Designing a nanobody against a Pseudonocardia DUF4873 protein

A tryptophan on a loop, with several arginines and aspartates nearby, marks the site we study on a DUF4873 domain-containing protein from Pseudonocardia. The binder is a nanobody of 121 residues, numbered sequentially like the target. However reasonable they look, the structures and binding effects here are all computed, and none is measured.

Target sequence: MTADDEGYRGPATLVVAGETIDVEVLLDARHEPFDGRLHWSGRVRACRRLGELLGTRGGPAEIRTPGHAAVGTLSEPDPWNRFRITGTGPPPFGLDGPPPPETD

Starting nanobody: QVQLVESGGGLVQAGGSLRLSCAASGYTIDDYNLGWFRQAPGKEREGVAAMVREDGTTLYADSVKGRFTISRDKGKNTVYLQMDSLKPEDTATYYCAALDDDSRYDSDIQWGQGTQVTVSS

In the starting model, the target's Trp80 lies against nanobody residues Asn33, Phe37, Ala50, Leu59, Leu99 and Ile109, and hydrogen-bonds with the backbone of Leu34. The nanobody's CDR3 loop also reaches the target's Arg9, Asp28, Arg43, Arg45 and Arg82. Each candidate carries substitutions in the nanobody and is compared with the reference, the best design so far.

We begin with Tyr105Thr in CDR3, which is predicted to bind about as well as the reference. The tyrosine hydrogen-bonds to the target's Asp28, whereas the shorter threonine only grazes Arg82. Nanobody Asp101 gains a backbone hydrogen bond to Arg82, so the lost bond may be either minor or compensated. The starting design remains the reference.

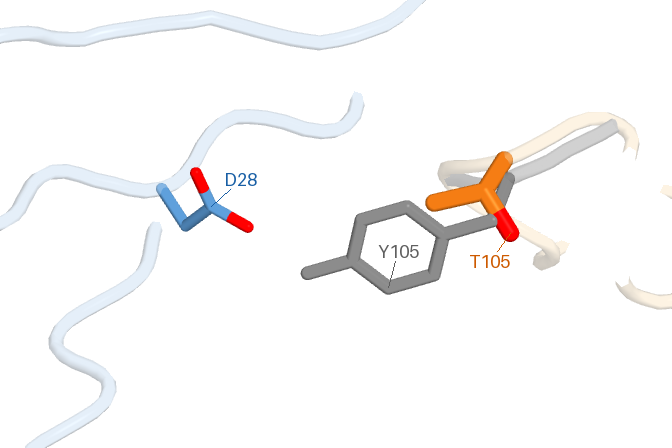
Tyr105Thr beside Asp28, with the old side chain in gray, the new one in orange and the target's residues in blue. The close-ups each come from a single predicted structure, whose polar contacts are dashed; a bond that most other predictions lack is treated as absent in the text.

For Asp101Glu with Asp102Tyr, both in CDR3, the computed verdict is essentially unchanged binding. Glu101 keeps the salt bridge to the target's Arg45 but loses the backbone hydrogen bond. Tyr102 still rests against the target's Arg9 but, being neutral, gives up the salt bridges to Arg9 and Arg45. Apparently not every charge pair here is needed. Neither substitution is kept.

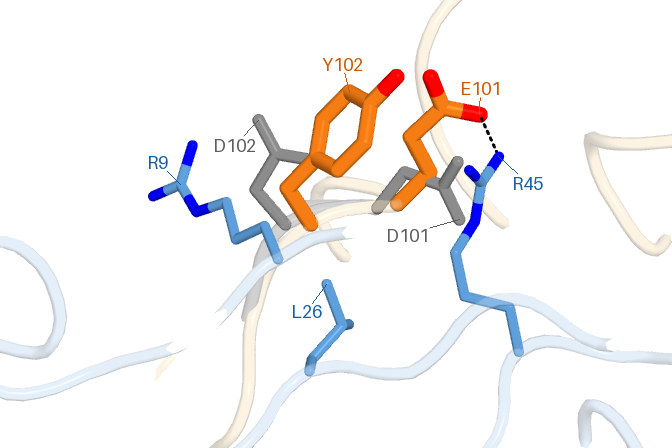
Asp101Glu and Asp102Tyr near the target's Arg9, Leu26 and Arg45.

Against the target, the Ser103Phe form is expected to perform worse than the reference. This CDR3 serine makes a backbone hydrogen bond with the target's Arg82, and with phenylalanine the nanobody has no reliable placement. The ring may be too bulky for this stretch of the loop, and it is dropped.

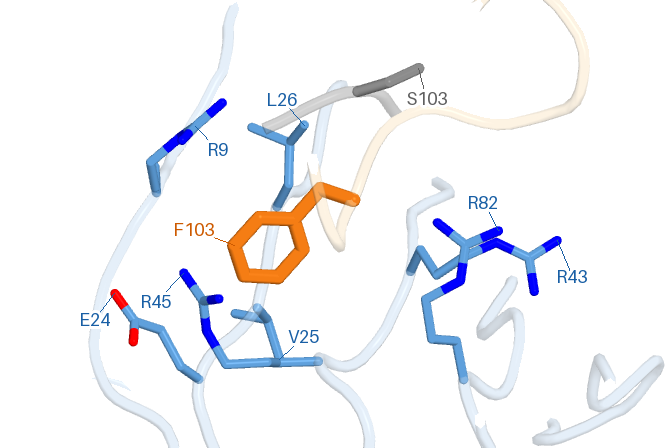
Ser103Phe among target residues including Leu26, Arg43, Arg45 and Arg82.

Next to the reference, the variant with Asn33Leu in CDR1 and Thr57Asn in CDR2 is predicted to bind about equally well. Leucine preserves the packing on the target's Trp80 and adds Arg82, while position 57 only brushes Arg48 with either side chain. Nanobody Arg104 also settles against the target's Gly42. The extra contacts bring no clear benefit, and the reference stands.

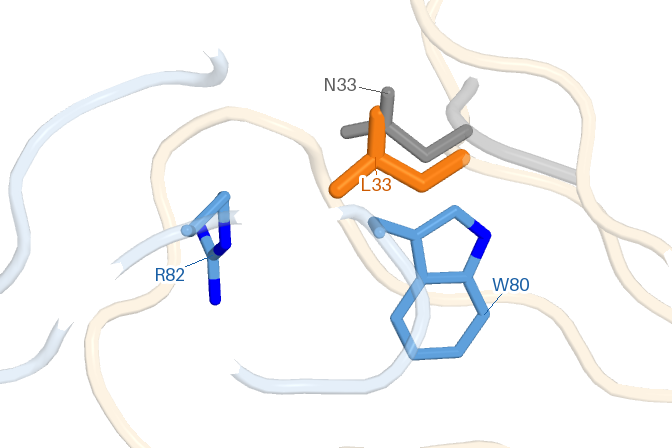
Asn33Leu beside the target's Trp80 and Arg82.

The modelled verdict on Leu59Lys in CDR2 with Leu99Phe in CDR3 is greatly reduced binding. Both leucines lie against the target's Trp80, and the candidate yields no dependable complex. Lysine brings charge to a nonpolar contact and phenylalanine brings bulk. Either could be responsible, and both are discarded.

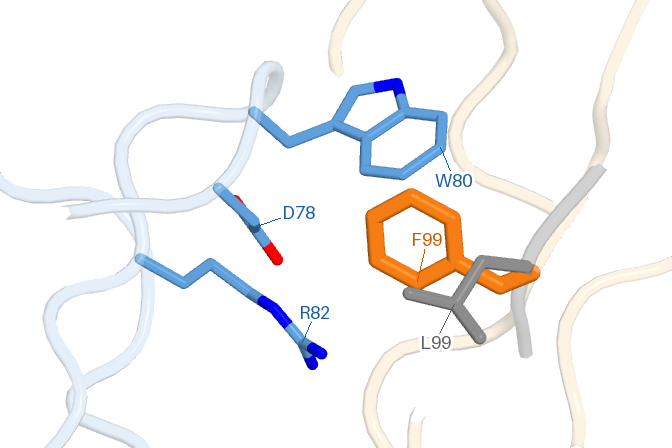
Leu99Phe, laid onto the earlier design's pose, near the target's Asp78, Trp80 and Arg82.

The form with Tyr32Phe in CDR1 and Thr57Ser in CDR2 is predicted to perform on a par with the reference. Position 32 has no lasting contact with the target before or after, and serine loses only a glancing touch on the target's Arg48. These trims at the margin of the interface are not kept.

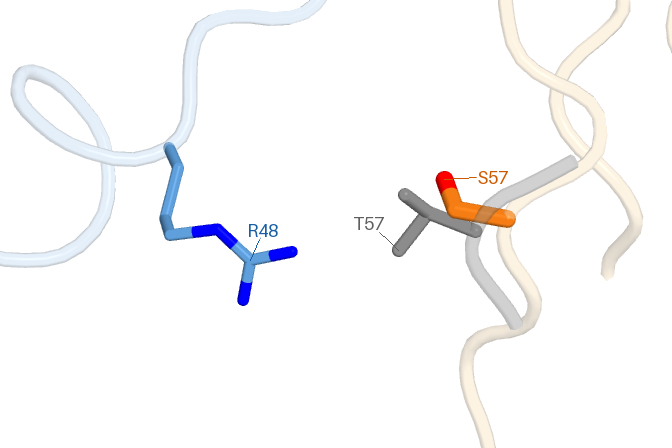
Thr57Ser near the target's Arg48.

With Thr57Ser alone, the nanobody is expected to bind about as well as the reference. This time serine grazes the target's Arg48, as threonine does. Elsewhere, nanobody Asp101 gains a backbone hydrogen bond to Arg82 and Val52 loses its packing on Ala46. Position 57 seems to matter little, and the threonine stays.

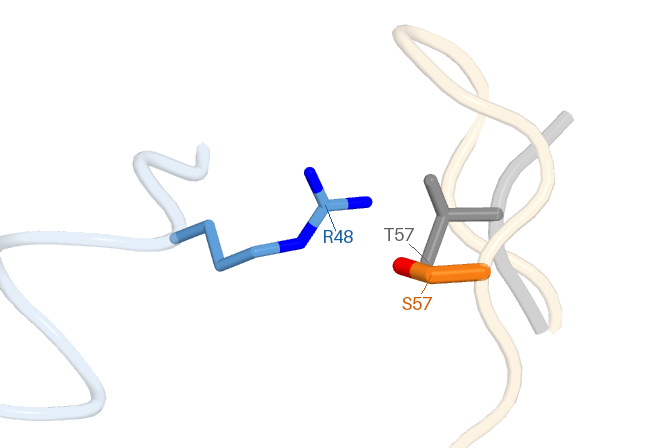
Thr57Ser, made on its own, near the target's Arg48.

For Leu34Ile with Gly35Leu, both in CDR1, the predicted verdict is sharply reduced binding. Leu34 hydrogen-bonds through its backbone to the target's Trp80, which Gly35 just touches, and the candidate finds no convincing position. A leucine in place of glycine may fill space that the tryptophan needs, although isoleucine could also disturb the backbone. We keep neither.

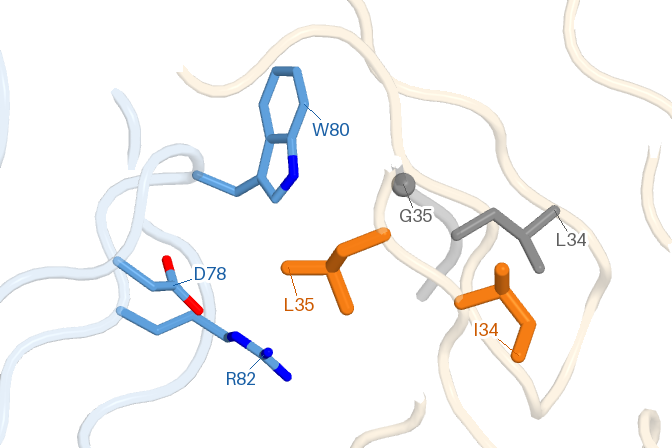
Leu34Ile and Gly35Leu near the target's Asp78, Trp80 and Arg82.

The form with Asn33Glu in CDR1 and Val52Phe in CDR2 performs worse than the reference in the prediction. Asn33 originally meets the target's Trp80 and Val52 its Ala46, but the altered complex is too uncertain to read. A charge beside the tryptophan or a large ring at position 52 might explain this. The reference is unchanged.

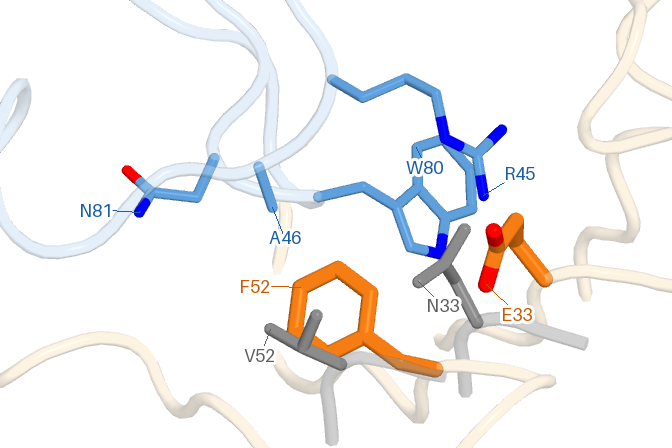
Asn33Glu and Val52Phe near the target's Arg45, Ala46, Trp80 and Asn81.

Next to the reference, the variant with Asp101Glu and Arg104Ala in CDR3 is predicted to bind better. Glu101 retains the backbone hydrogen bond to the target's Arg45, though not the salt bridge. Arg104 lies across the target's Leu26, Leu27 and Asp28 and hydrogen-bonds to the Leu27 backbone, while its replacement sits against Gly42 and Arg43. Nanobody Asp102 trades its packing and salt bridge with Arg9 for a backbone hydrogen bond.

Removing a long positive side chain may help the loop settle on an arginine-rich surface. Neither substitution is tested alone, however, so the credit belongs to the pair. This candidate becomes the reference.

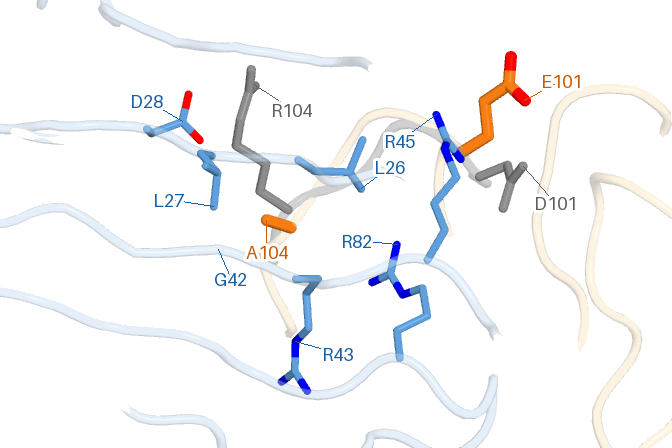
Asp101Glu and Arg104Ala among target residues including Leu26, Asp28, Gly42, Arg43 and Arg45.

The computed verdict on Leu99Glu with Ser103Ala, both in CDR3, is much weaker binding. Leu99 rests on the target's Trp80 and Ser103 makes the backbone hydrogen bond with Arg82, and without them no trustworthy arrangement emerges. Burying a carboxylate against the tryptophan would be costly, but losing the serine hydroxyl may matter too. Both are rejected.

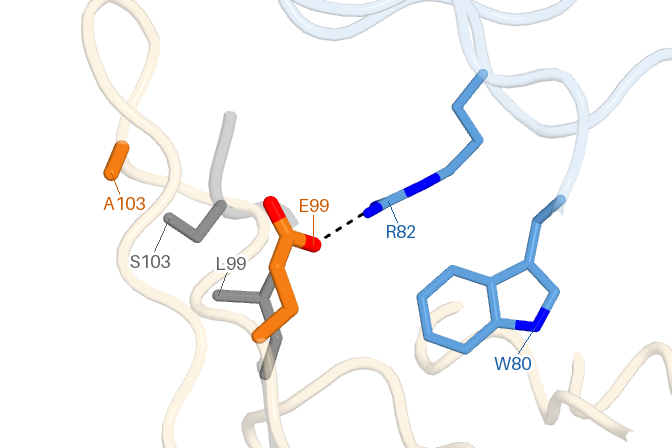
Leu99Glu and Ser103Ala beside the target's Trp80 and Arg82.

The form with Asn33Pro in CDR1 and Val52Phe in CDR2 is expected to perform far worse than the reference. In the reference, Asn33 touches the target's Trp80 and Val52 touches both Ala46 and Trp80. The candidate cannot be placed with confidence. Proline may distort the backbone next to Leu34's hydrogen bond, and phenylalanine may crowd the site. The pair is set aside.

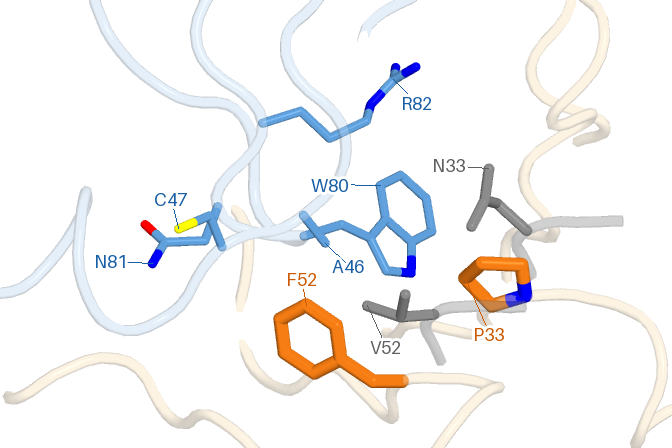
Asn33Pro and Val52Phe near target residues including Ala46, Trp80 and Arg82.

Next to the reference, the Asp106Leu variant is predicted to bind far better. This CDR3 aspartate forms a salt bridge with the target's Arg43 but also sits close to the like charge of Asp78. Leucine gives up the bridge and packs against Asp78, and nanobody Glu54 gains packing on Arg45. Relief from repulsion, together with the closer fit, probably outweighs the lost ion pair. A salt bridge must be judged along with its neighbours. This candidate is the new reference.

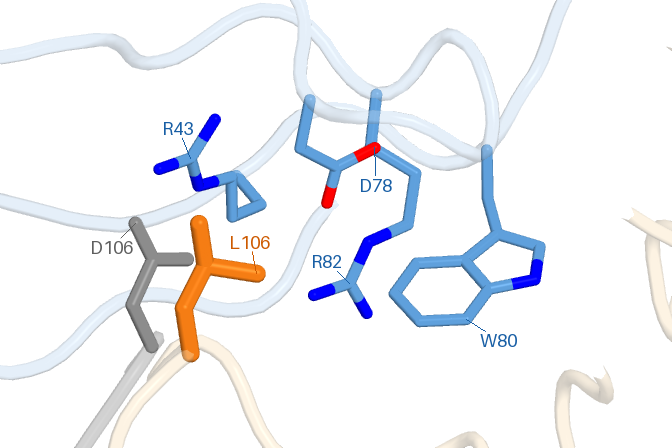
Asp106Leu near the target's Arg43, Asp78, Trp80 and Arg82.

The predicted verdict on Val52Met in CDR2 is reduced binding. Valine here lies against the target's Trp80, whereas methionine meets Ala46 instead. Nanobody Glu54 loses its packing and salt bridge with Arg45, and Ala104 loses contact with Arg43. The longer side chain seems to unsettle the wider interface, which also fits the poor predictions for both Phe52 candidates. Valine stays.

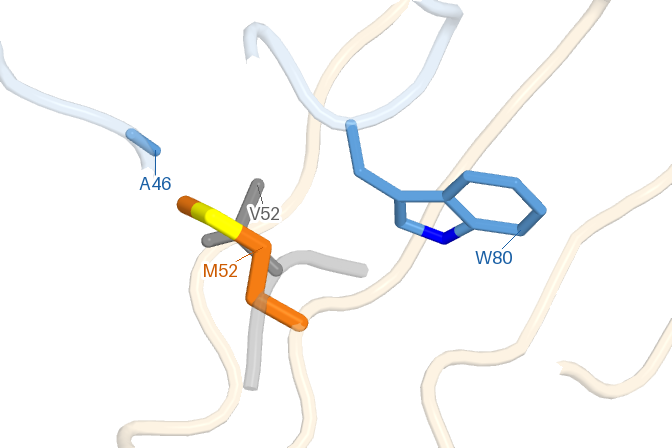
Val52Met beside the target's Ala46 and Trp80.

Against the target, the Asp102Thr form is modelled as roughly level with the reference. This CDR3 position keeps its backbone hydrogen bond to the target's Arg9 and loses its salt bridge to Arg45. Neighbouring Glu101 now pairs with Arg45, suggesting that one acid can stand in for the other. The reference retains Asp102.

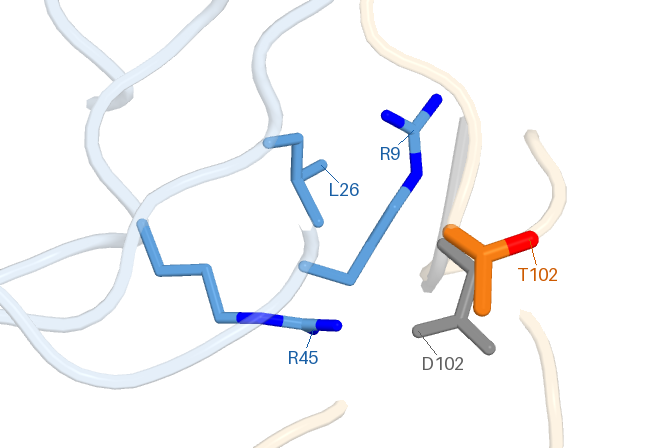
Asp102Thr near the target's Arg9, Leu26 and Arg45.

Next to the reference, the Leu106Arg variant is predicted to bind far worse. One might expect this CDR3 arginine to pair with the target's Asp78, but it makes no stable contact, and leucine's packing there is lost. New contact between nanobody Ala50 and the target's Pro79 does not compensate. With Arg43 and Arg82 also nearby, either charge probably meets some repulsion, which would explain why leucine fares best of the three. Leucine stays.

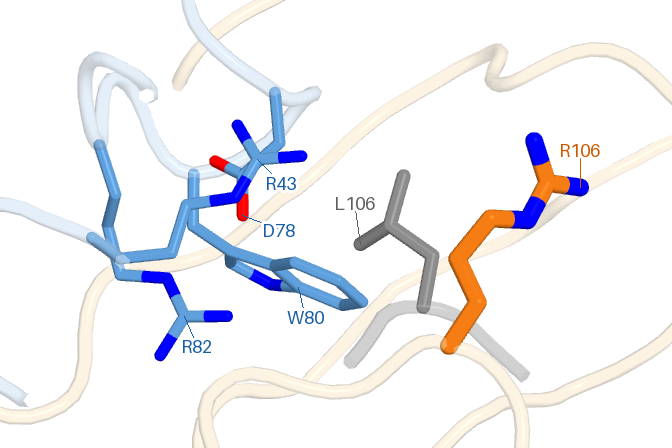
Leu106Arg near the target's Arg43, Asp78, Trp80 and Arg82.

The best design overall carries Asp101Glu, Arg104Ala and Asp106Leu. It is predicted to bind far better than the starting nanobody, with moderate confidence in the modelled interface.

Final nanobody: QVQLVESGGGLVQAGGSLRLSCAASGYTIDDYNLGWFRQAPGKEREGVAAMVREDGTTLYADSVKGRFTISRDKGKNTVYLQMDSLKPEDTATYYCAALDEDSAYLSDIQWGQGTQVTVSS

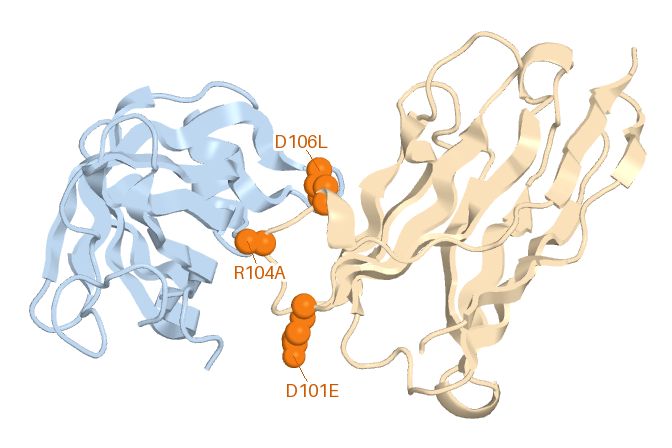
The whole final complex, with the target in pale blue, the nanobody in pale orange and the side chains that differ from the start as orange spheres.

The predictions favor a snug, uncharged pocket for the target's Trp80, formed by nanobody Asn33, Phe37, Ala50, Val52, Leu59, Leu99 and Ile109, with Leu34 supplying a backbone hydrogen bond. Position 52 appears to need a compact side chain, while position 33 seems to accept leucine. Candidates that bring charge, proline or much extra bulk to this pocket fare poorly, although most involve paired substitutions whose blame cannot be divided.

Along CDR3, the predictions favor a small residue at 103, where serine bonds with the target's Arg82, and alanine at 104 in combination with Glu101. An acid at 101 or 102 can serve the target's Arg45, as can Glu54 from CDR2, while positions 32, 57 and 105 tolerate the changes tried. The clearest preference is at 106, between the target's Asp78 and Arg43, where the predictions favor nonpolar leucine over a charge of either sign.